# Side-chain replacements in a nanobody directed at Pal

A tyrosine on one of the target's helices marked the site examined here, a largely nonpolar surface with an aspartate at its side. The target was the peptidoglycan-associated lipoprotein Pal from Nitrospirota, possibly a single domain of it, and the binder was a 114-residue nanobody. All structures were computed, and every verdict on binding was derived from their modelled interfaces rather than from measurement.

Target sequence: MPIRDVFFDYDQFVIRSDAVPVLTQNATLLLNHYSDRSIVIEGHCDERGTQAYNLVLGKRRAQAVKEYLQDLGVPAERMEIVSYGKERPFCTEHSLQCWQQNRRAHFVLK

Starting nanobody: QVQLQESGGGLVQAGGSLRLSCAASGSTLSIRMAGWYRQAPGKQREFVAISVKSNLYYAGSVKGRFTISRDNAKNTVYLQMNSLEPEDTAVYYCNVVIGTKFYWGQGTQVTVSA

Predicted structure:
């Protein structure tokens, strides 16, 4: 059962309403199914803005997700955060749909 | 052992209000997360409202009409449902995290007549 990504609005690091059930299920999996594993939470941004700005925004996205999971009981030591800013796009087209795909927190099981 | 007791469902006319309650017993630990989900006939269970720490989150279809709250002294979670519509007809389930465990209620029926 995979840990699912969550998505953000433009220039935001606020947890969206549609991310809440996804993160709740991710916490359940981390606590019950993957209880001996750690994760990396990767913050990603769309192409707009500077590289430096997006590195900070990506970090804020990953941090917000980590804090939500901590509130649900996932120990902080099981979660690392990293920001890729706009440097690792999931989609390279210049479209609203593609930009939405790049605004995410991505999870990697270690 | 934790047990959840849901109450407050029933039949109501469109535009009416109901207040659902979910009381947790069997633990001295406080509720870390409280939520409500619902399942209409033939549909998958869907998110309604969640309270985590000081943050409240609502599904778009209920925002402005429903309010989640809790009474920590009673380990009880509430869902105030106002301006009910027939589309709100469903079995409503409470969901809580106590310690590191997730618990689900058995569900309470809410039926909204036109």
């Amino acid at each position: 059962m995979p840990i699912r990504d969550v998505f953000f609005d433009y220039d935001q690091f606020v947890i969206r309403s549609d991310a809440v059930p996804v993160l709740t299920q991710n916490a359940t999996l981390l606590l019950n199914h993957y209880s001996d594993r750690s994760i990396v939470i990767e913050g990603h941004c769309d192409e707009r803005g500077t590289q430096a700005y997006n590195l900070v925004l990506g970090k804020r996205r990953a941090q917000a997700v980590k804090e939500y999971l901590q509130d649900l009981g996932v120990p902080a030591e099981r979660m690392e955060i990293v920001s890729y800013g706009k440097e690792r796009p999931f989609c390279t087209e210049h479209s609203l749909q593609c930009w939405q795909q790049n605004r995410r927190a991505h999870f990697v099981l270690k | 052992q934790v047990q959840l007791q849901e109450s407050g469902g029933g039949l109501v006319q469109a535009g009416g209000s109901l207040r659902l309650s979910c009381a947790a017993s069997g633990s001295t630990l406080s509720i870390r997360m409280a939520g409500w989900y619902r399942q209409a006939p033939g549909k998958q269970r869907e998110f309604v409202a969640i309270s985590v720490k000081s943050n409240l989150y609502y599904a778009g279809s209920v925002k402005g009409r429903f309010t989640i709250s809790r009474d920590n002294a009673k380990n009880t979670v509430y869902l105030q449902m106002n301006s009910l519509e027939p589309e709100d007809t469903a079995v409503y389930y409470c969901n809580v995290v106590i310690g590191t465990k997730f618990y689900w209620g058995q569900g309470t029926q809410v039926t909204v007549s036109a």

Residues were numbered sequentially along each chain, without an antibody numbering scheme. In the starting model, the binder's CDR2 loop lay against that tyrosine, target Y68, and against I15, S17, V20 and D71. CDR1 met target D71, L72 and G73, CDR3 reached A27, T28 and L31, and the binder's framework residue F47 rested on V20 and P21. Each round made one replacement in the best design so far, called the reference.

## 1. Y57F

Binder Y57, in CDR2, packed against target I15, V20 and Y68, and Y57F removed only its hydroxyl. The prediction was that this probably impaired binding. The variant could not be placed on the target with confidence. The hydroxyl therefore appeared to matter, although no hydrogen bond to the target accounted for its role.

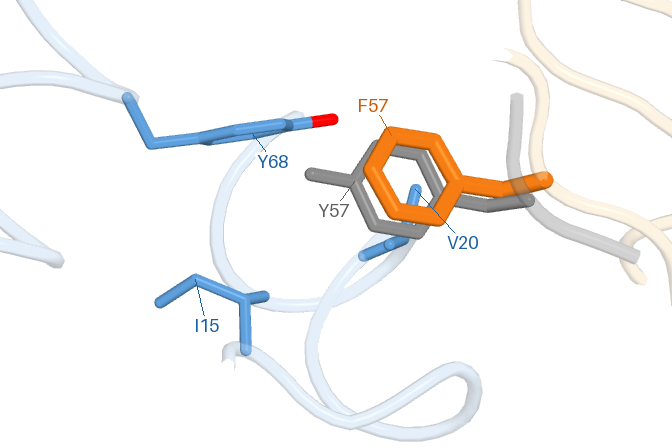
Y57F beside target I15, V20 and Y68, with the old side chain in gray, the new one in orange and target residues in blue. Throughout, dashed lines are the polar contacts of just the one model drawn; a bond that most other predictions lack is treated as absent in the text.

## 2. R32F

In CDR1, binder R32 lay against target D71, L72 and G73. The predicted outcome of R32F was a large loss of binding, and no reliable pose emerged. A rigid ring may have been a poor substitute for a long, flexible, positive side chain next to an aspartate.

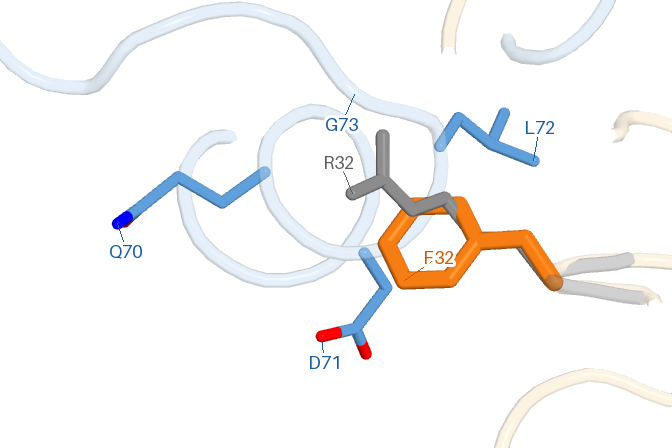
R32F, laid onto the reference pose, near target Q70, D71, L72 and G73.

## 3. Y57L

Y57L exchanged the binder ring that covered target I15, V20 and Y68 for a branched aliphatic group. The computed call on binding was strongly unfavorable, and the model settled on no convincing arrangement. Leucine kept the hydrophobic character but lacked both the flat face and the hydroxyl, suggesting that hydrophobicity alone was insufficient.

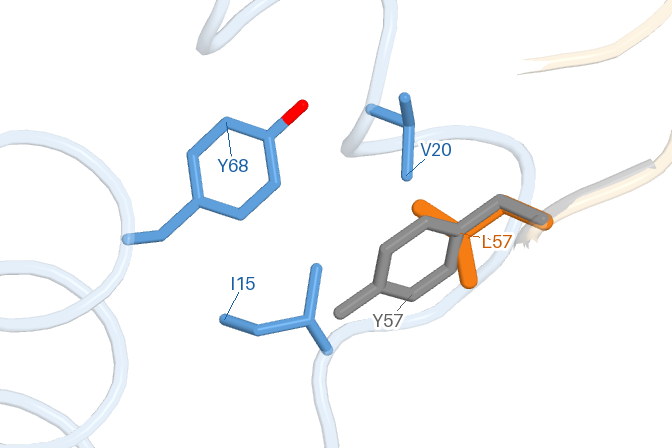
Y57L, superposed on the reference pose, with target I15, V20 and Y68.

## 4. N55R

Binder N55, in CDR2, made no persistent contact with the target. Placed in the reference, N55R shifted predicted binding favorably. The arginine formed a salt bridge with target D71, and the gain plausibly came from its having the reach and charge that asparagine lacked. This variant became the reference.

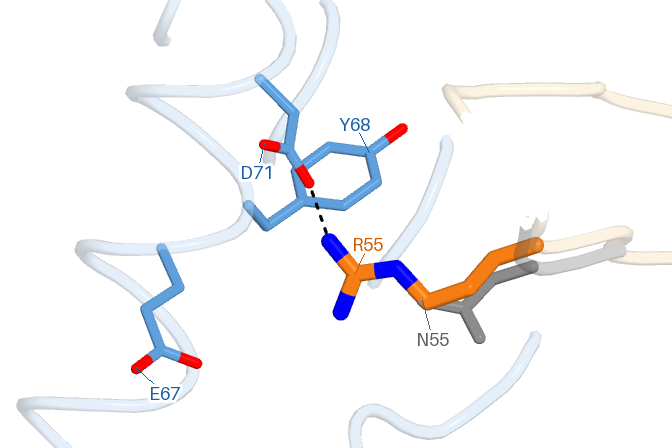
N55R near target E67, Y68 and D71.

## 5. V52E

V52E put a carboxylate where the binder's CDR2 valine nestled against target Y68, D71 and L72. Set against the reference, the variant was predicted to be a much weaker binder. It had no dependable pose. Burying a negative charge against nonpolar side chains, close to an aspartate, would be expected to be costly.

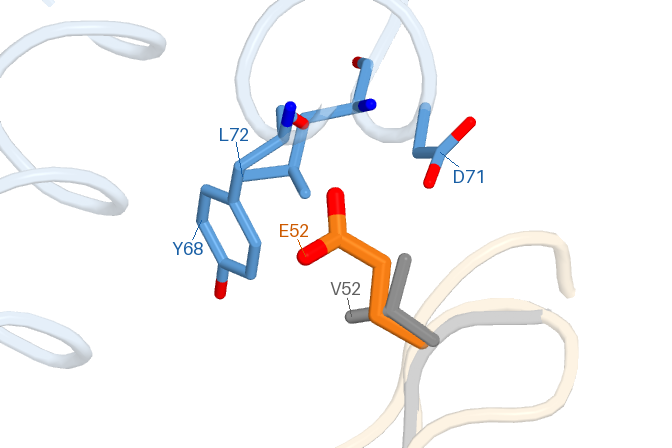
V52E, laid onto the reference pose, with target Y68, D71 and L72.

## 6. I50L

Binder I50, also in CDR2, rested on target V20, and I50L moved a branch point without changing the residue's size. According to the calculation, this probably impaired binding severely. The complex could no longer be modelled confidently. Isoleucine's particular shape may have been needed, either to fit V20 or to support the binder's own strand.

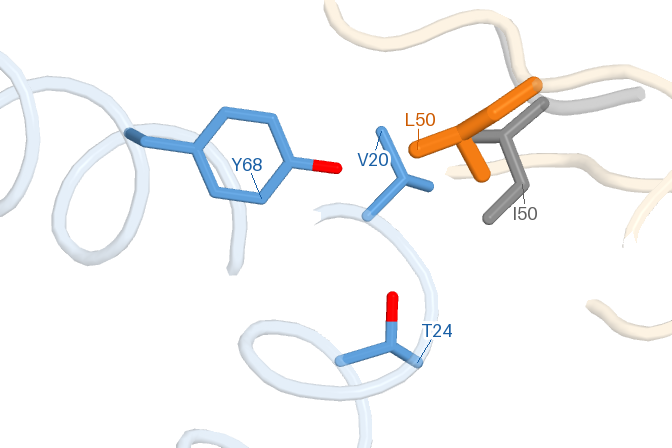
I50L near target V20, T24 and Y68.

## 7. Y57K

In the current reference, binder Y57 contacted target V20 and Y68. The computed outcome of Y57K was a steep loss of binding, with the binder's placement left uncertain. A flexible chain ending in a charge was presumably unable to cover this nonpolar patch as the tyrosine ring had.

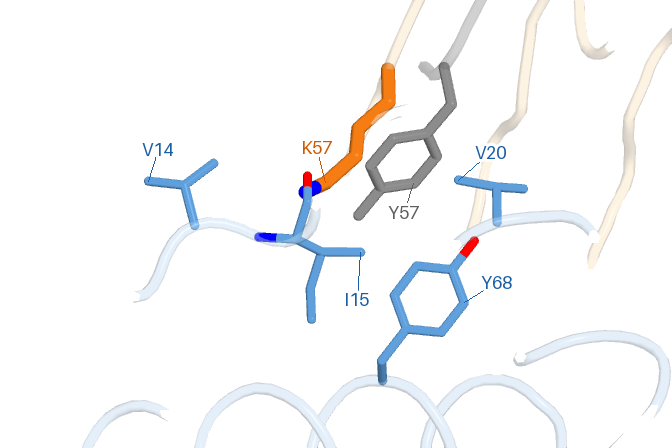
Y57K with target V14, I15, V20 and Y68.

## 8. M33S

Binder M33, in CDR1, only grazed target T24 in the reference. M33S was evaluated for its effect on binding, and the prediction was strongly unfavorable. No trustworthy pose was found. So light a contact did not explain the loss, but methionine may have filled space that held neighboring residues in position.

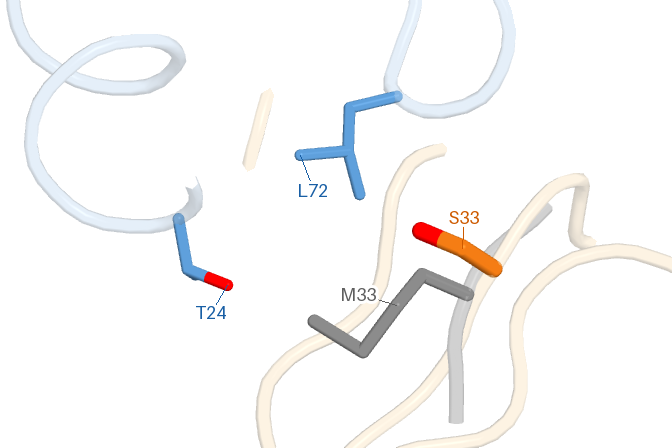
M33S near target T24 and L72.

## 9. V52Y

V52Y introduced an aromatic ring at the binder position lying against target Y68, D71 and L72. In the reference, it shifted modelled binding sharply downward and left no well-defined complex. Together with the glutamate result, this suggested a confined space suited to a small nonpolar side chain.

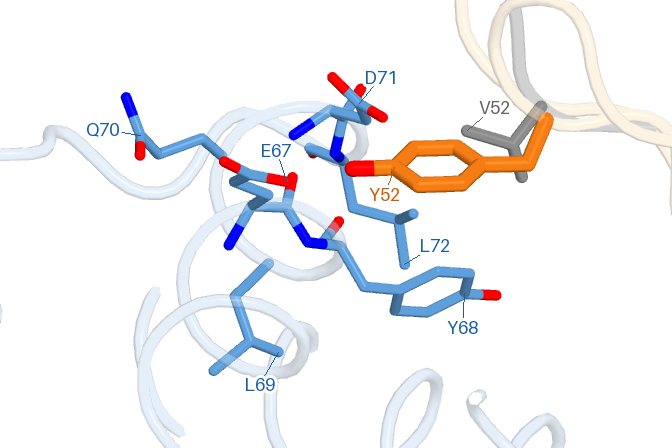
V52Y, superposed on the reference pose, with target E67, Y68, L69, Q70, D71 and L72.

## 10. V97N

Binder V97, in CDR3, brushed target L72. The V97N variant, compared with the reference, was predicted to be a stronger binder. Asparagine touched L72 just as lightly, while binder V52 lost its packing on target D71. These contacts did not explain the gain, which may have reflected a change in the loop's conformation. The N55R/V97N design became the reference.

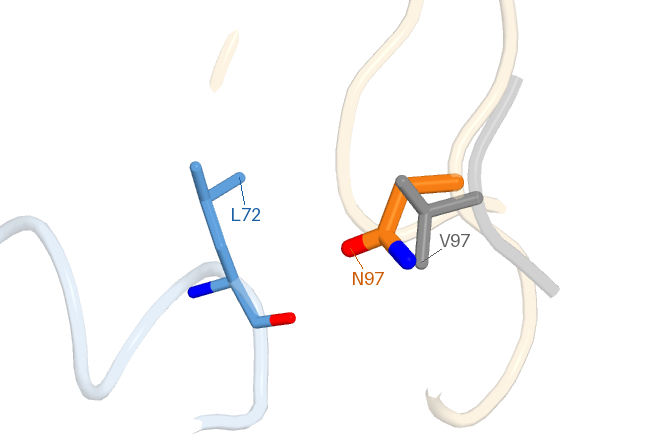
V97N beside target L72.

## 11. R32Y

Binder R32 now packed on target L72 and G73, and R32Y replaced it with a ring bearing a hydroxyl. The model indicated that this probably impaired binding greatly, and it offered no credible pose. With phenylalanine also disfavored, the position seemed to need arginine's flexibility or charge, which these replacements could not distinguish.

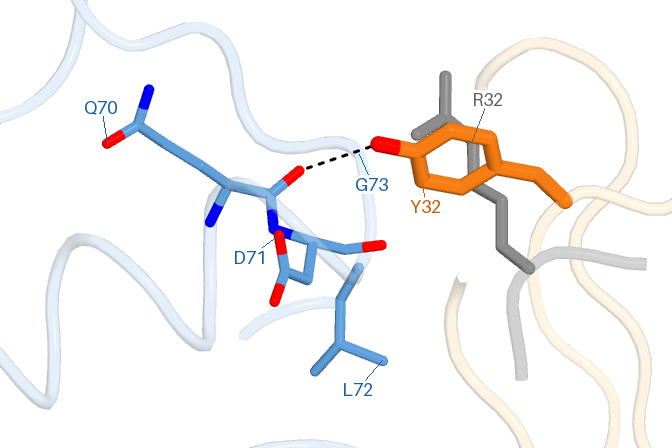
R32Y near target Q70, D71, L72 and G73.

## 12. T100L

In CDR3, binder T100 sat against target L31. The predicted outcome of T100L was a loss of binding. The leucine packed on target G73 instead, and binder N97 gained a hydrogen bond to the backbone of target L72. The larger side chain apparently shifted the loop, and the new contacts did not seem to compensate for leaving L31.

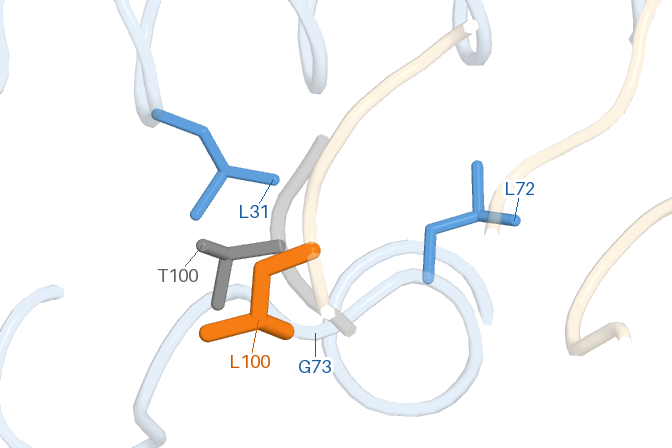
T100L with target L31, L72 and G73.

## 13. Y58W

Binder Y58, in CDR2, had made a backbone hydrogen bond to target S17 in the starting model but now only skimmed that residue. The computed verdict on Y58W was unfavorable for binding. Tryptophan's contact with S17 was equally faint, so the added bulk gained no packing, and the contacts left the decline unexplained.

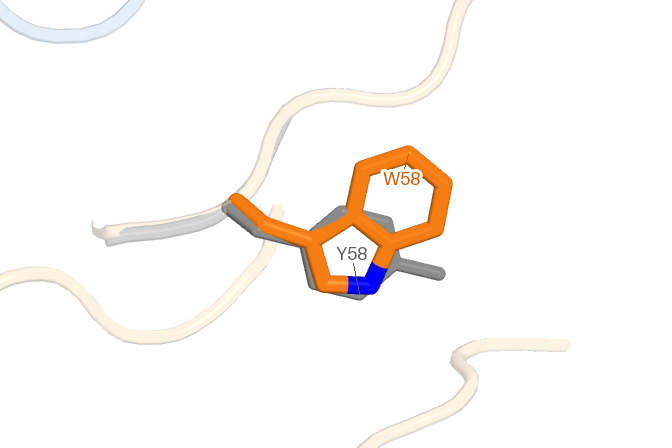
Y58W, with no target residue close enough to be drawn.

## 14. Y57H

Y57H placed a smaller, more polar ring where the binder's tyrosine met target V20 and Y68. In the reference, it moved predicted binding far in the unfavorable direction. Histidine kept V20 but lost Y68, while binder R32 gained packing on target D71 and binder T100 left target L31. The four replacements at this position suggested that the six-membered ring and its hydroxyl both contributed.

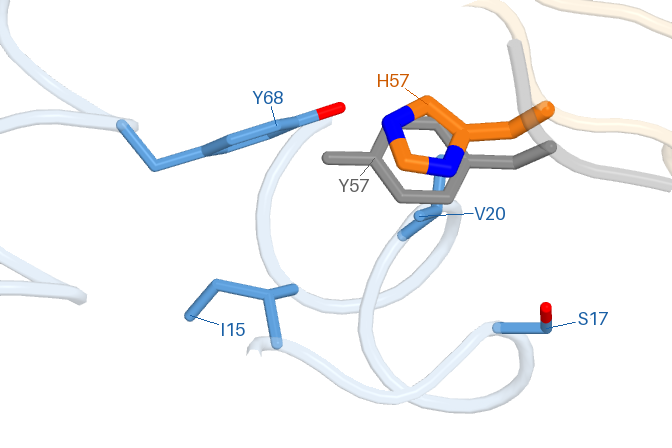
Y57H near target I15, S17, V20 and Y68.

## 15. F102E

Binder F102, in CDR3, spanned target T24, A27 and T28 along one helix. Against the reference, the F102E variant was modelled as a far weaker binder. Glutamate retained only T28, although binder F47 and V52 regained packing on target V20 and D71, respectively. A narrower, charged side chain was probably a poor cover for this uncharged helical face.

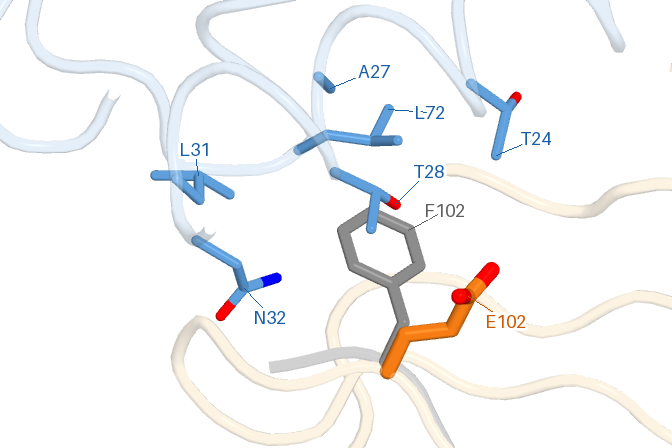
F102E with target T24, A27, T28, L31, N32 and L72.

## 16. G99D

Binder G99, in CDR3, lay at the fringe of target L72. By prediction, G99D probably made no difference to binding. Aspartate's contact with L72 was just as marginal, suggesting that the side chain was exposed enough for its charge to be tolerated. The reference was retained.

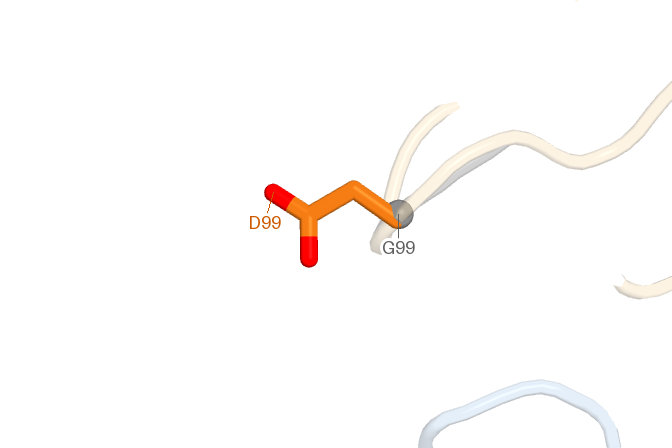
G99D, with no target residue near enough to appear.

## The resulting design and the preferences of the site

The best design overall was N55R/V97N. It was predicted to bind far better than the starting nanobody, although its modelled interface carried only moderate confidence.

Final nanobody: QVQLQESGGGLVQAGGSLRLSCAASGSTLSIRMAGWYRQAPGKQREFVAISVKSRLYYAGSVKGRFTISRDNAKNTVYLQMNSLEPEDTAVYYCNVNIGTKFYWGQGTQVTVSA

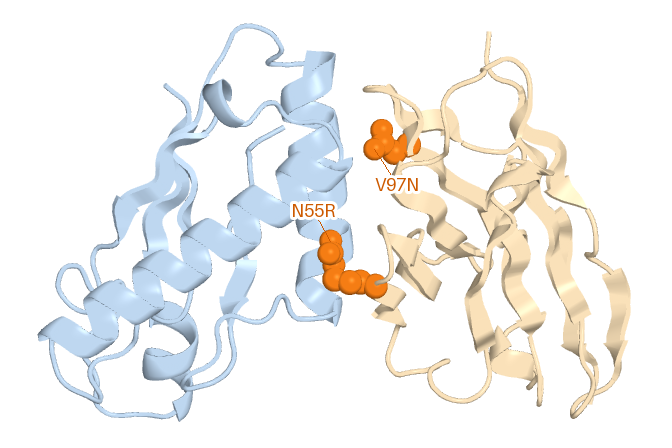
The final complex, with the target in pale blue, the binder in pale orange and the side chains of N55R/V97N as orange spheres.

The predictions favored close nonpolar packing flanked by positive charge. On the binder, this meant tyrosine at position 57 against target V20 and Y68, isoleucine at 50 against V20, and a compact valine at 52 against Y68 and L72. Target D71 was best served by basic residues, with binder R55 and K53 both forming salt bridges in the final model, although K53 was never varied. Binder R32 and M33 were preferred beside target L72. In CDR3, the models favored the phenylalanine ring at 102 over target T24, A27 and T28, the small threonine at 100 against L31 and, for unclear reasons, asparagine at 97.

The predictions argued against aromatic rings at binder positions 32 and 52, glutamate at 52 and 102, serine at 33, and larger side chains at 58 and 100. Negative charge was tolerated at the peripheral position 99, but where the binder packed on target V20 and Y68, even replacements as conservative as I50L and Y57F were disfavored.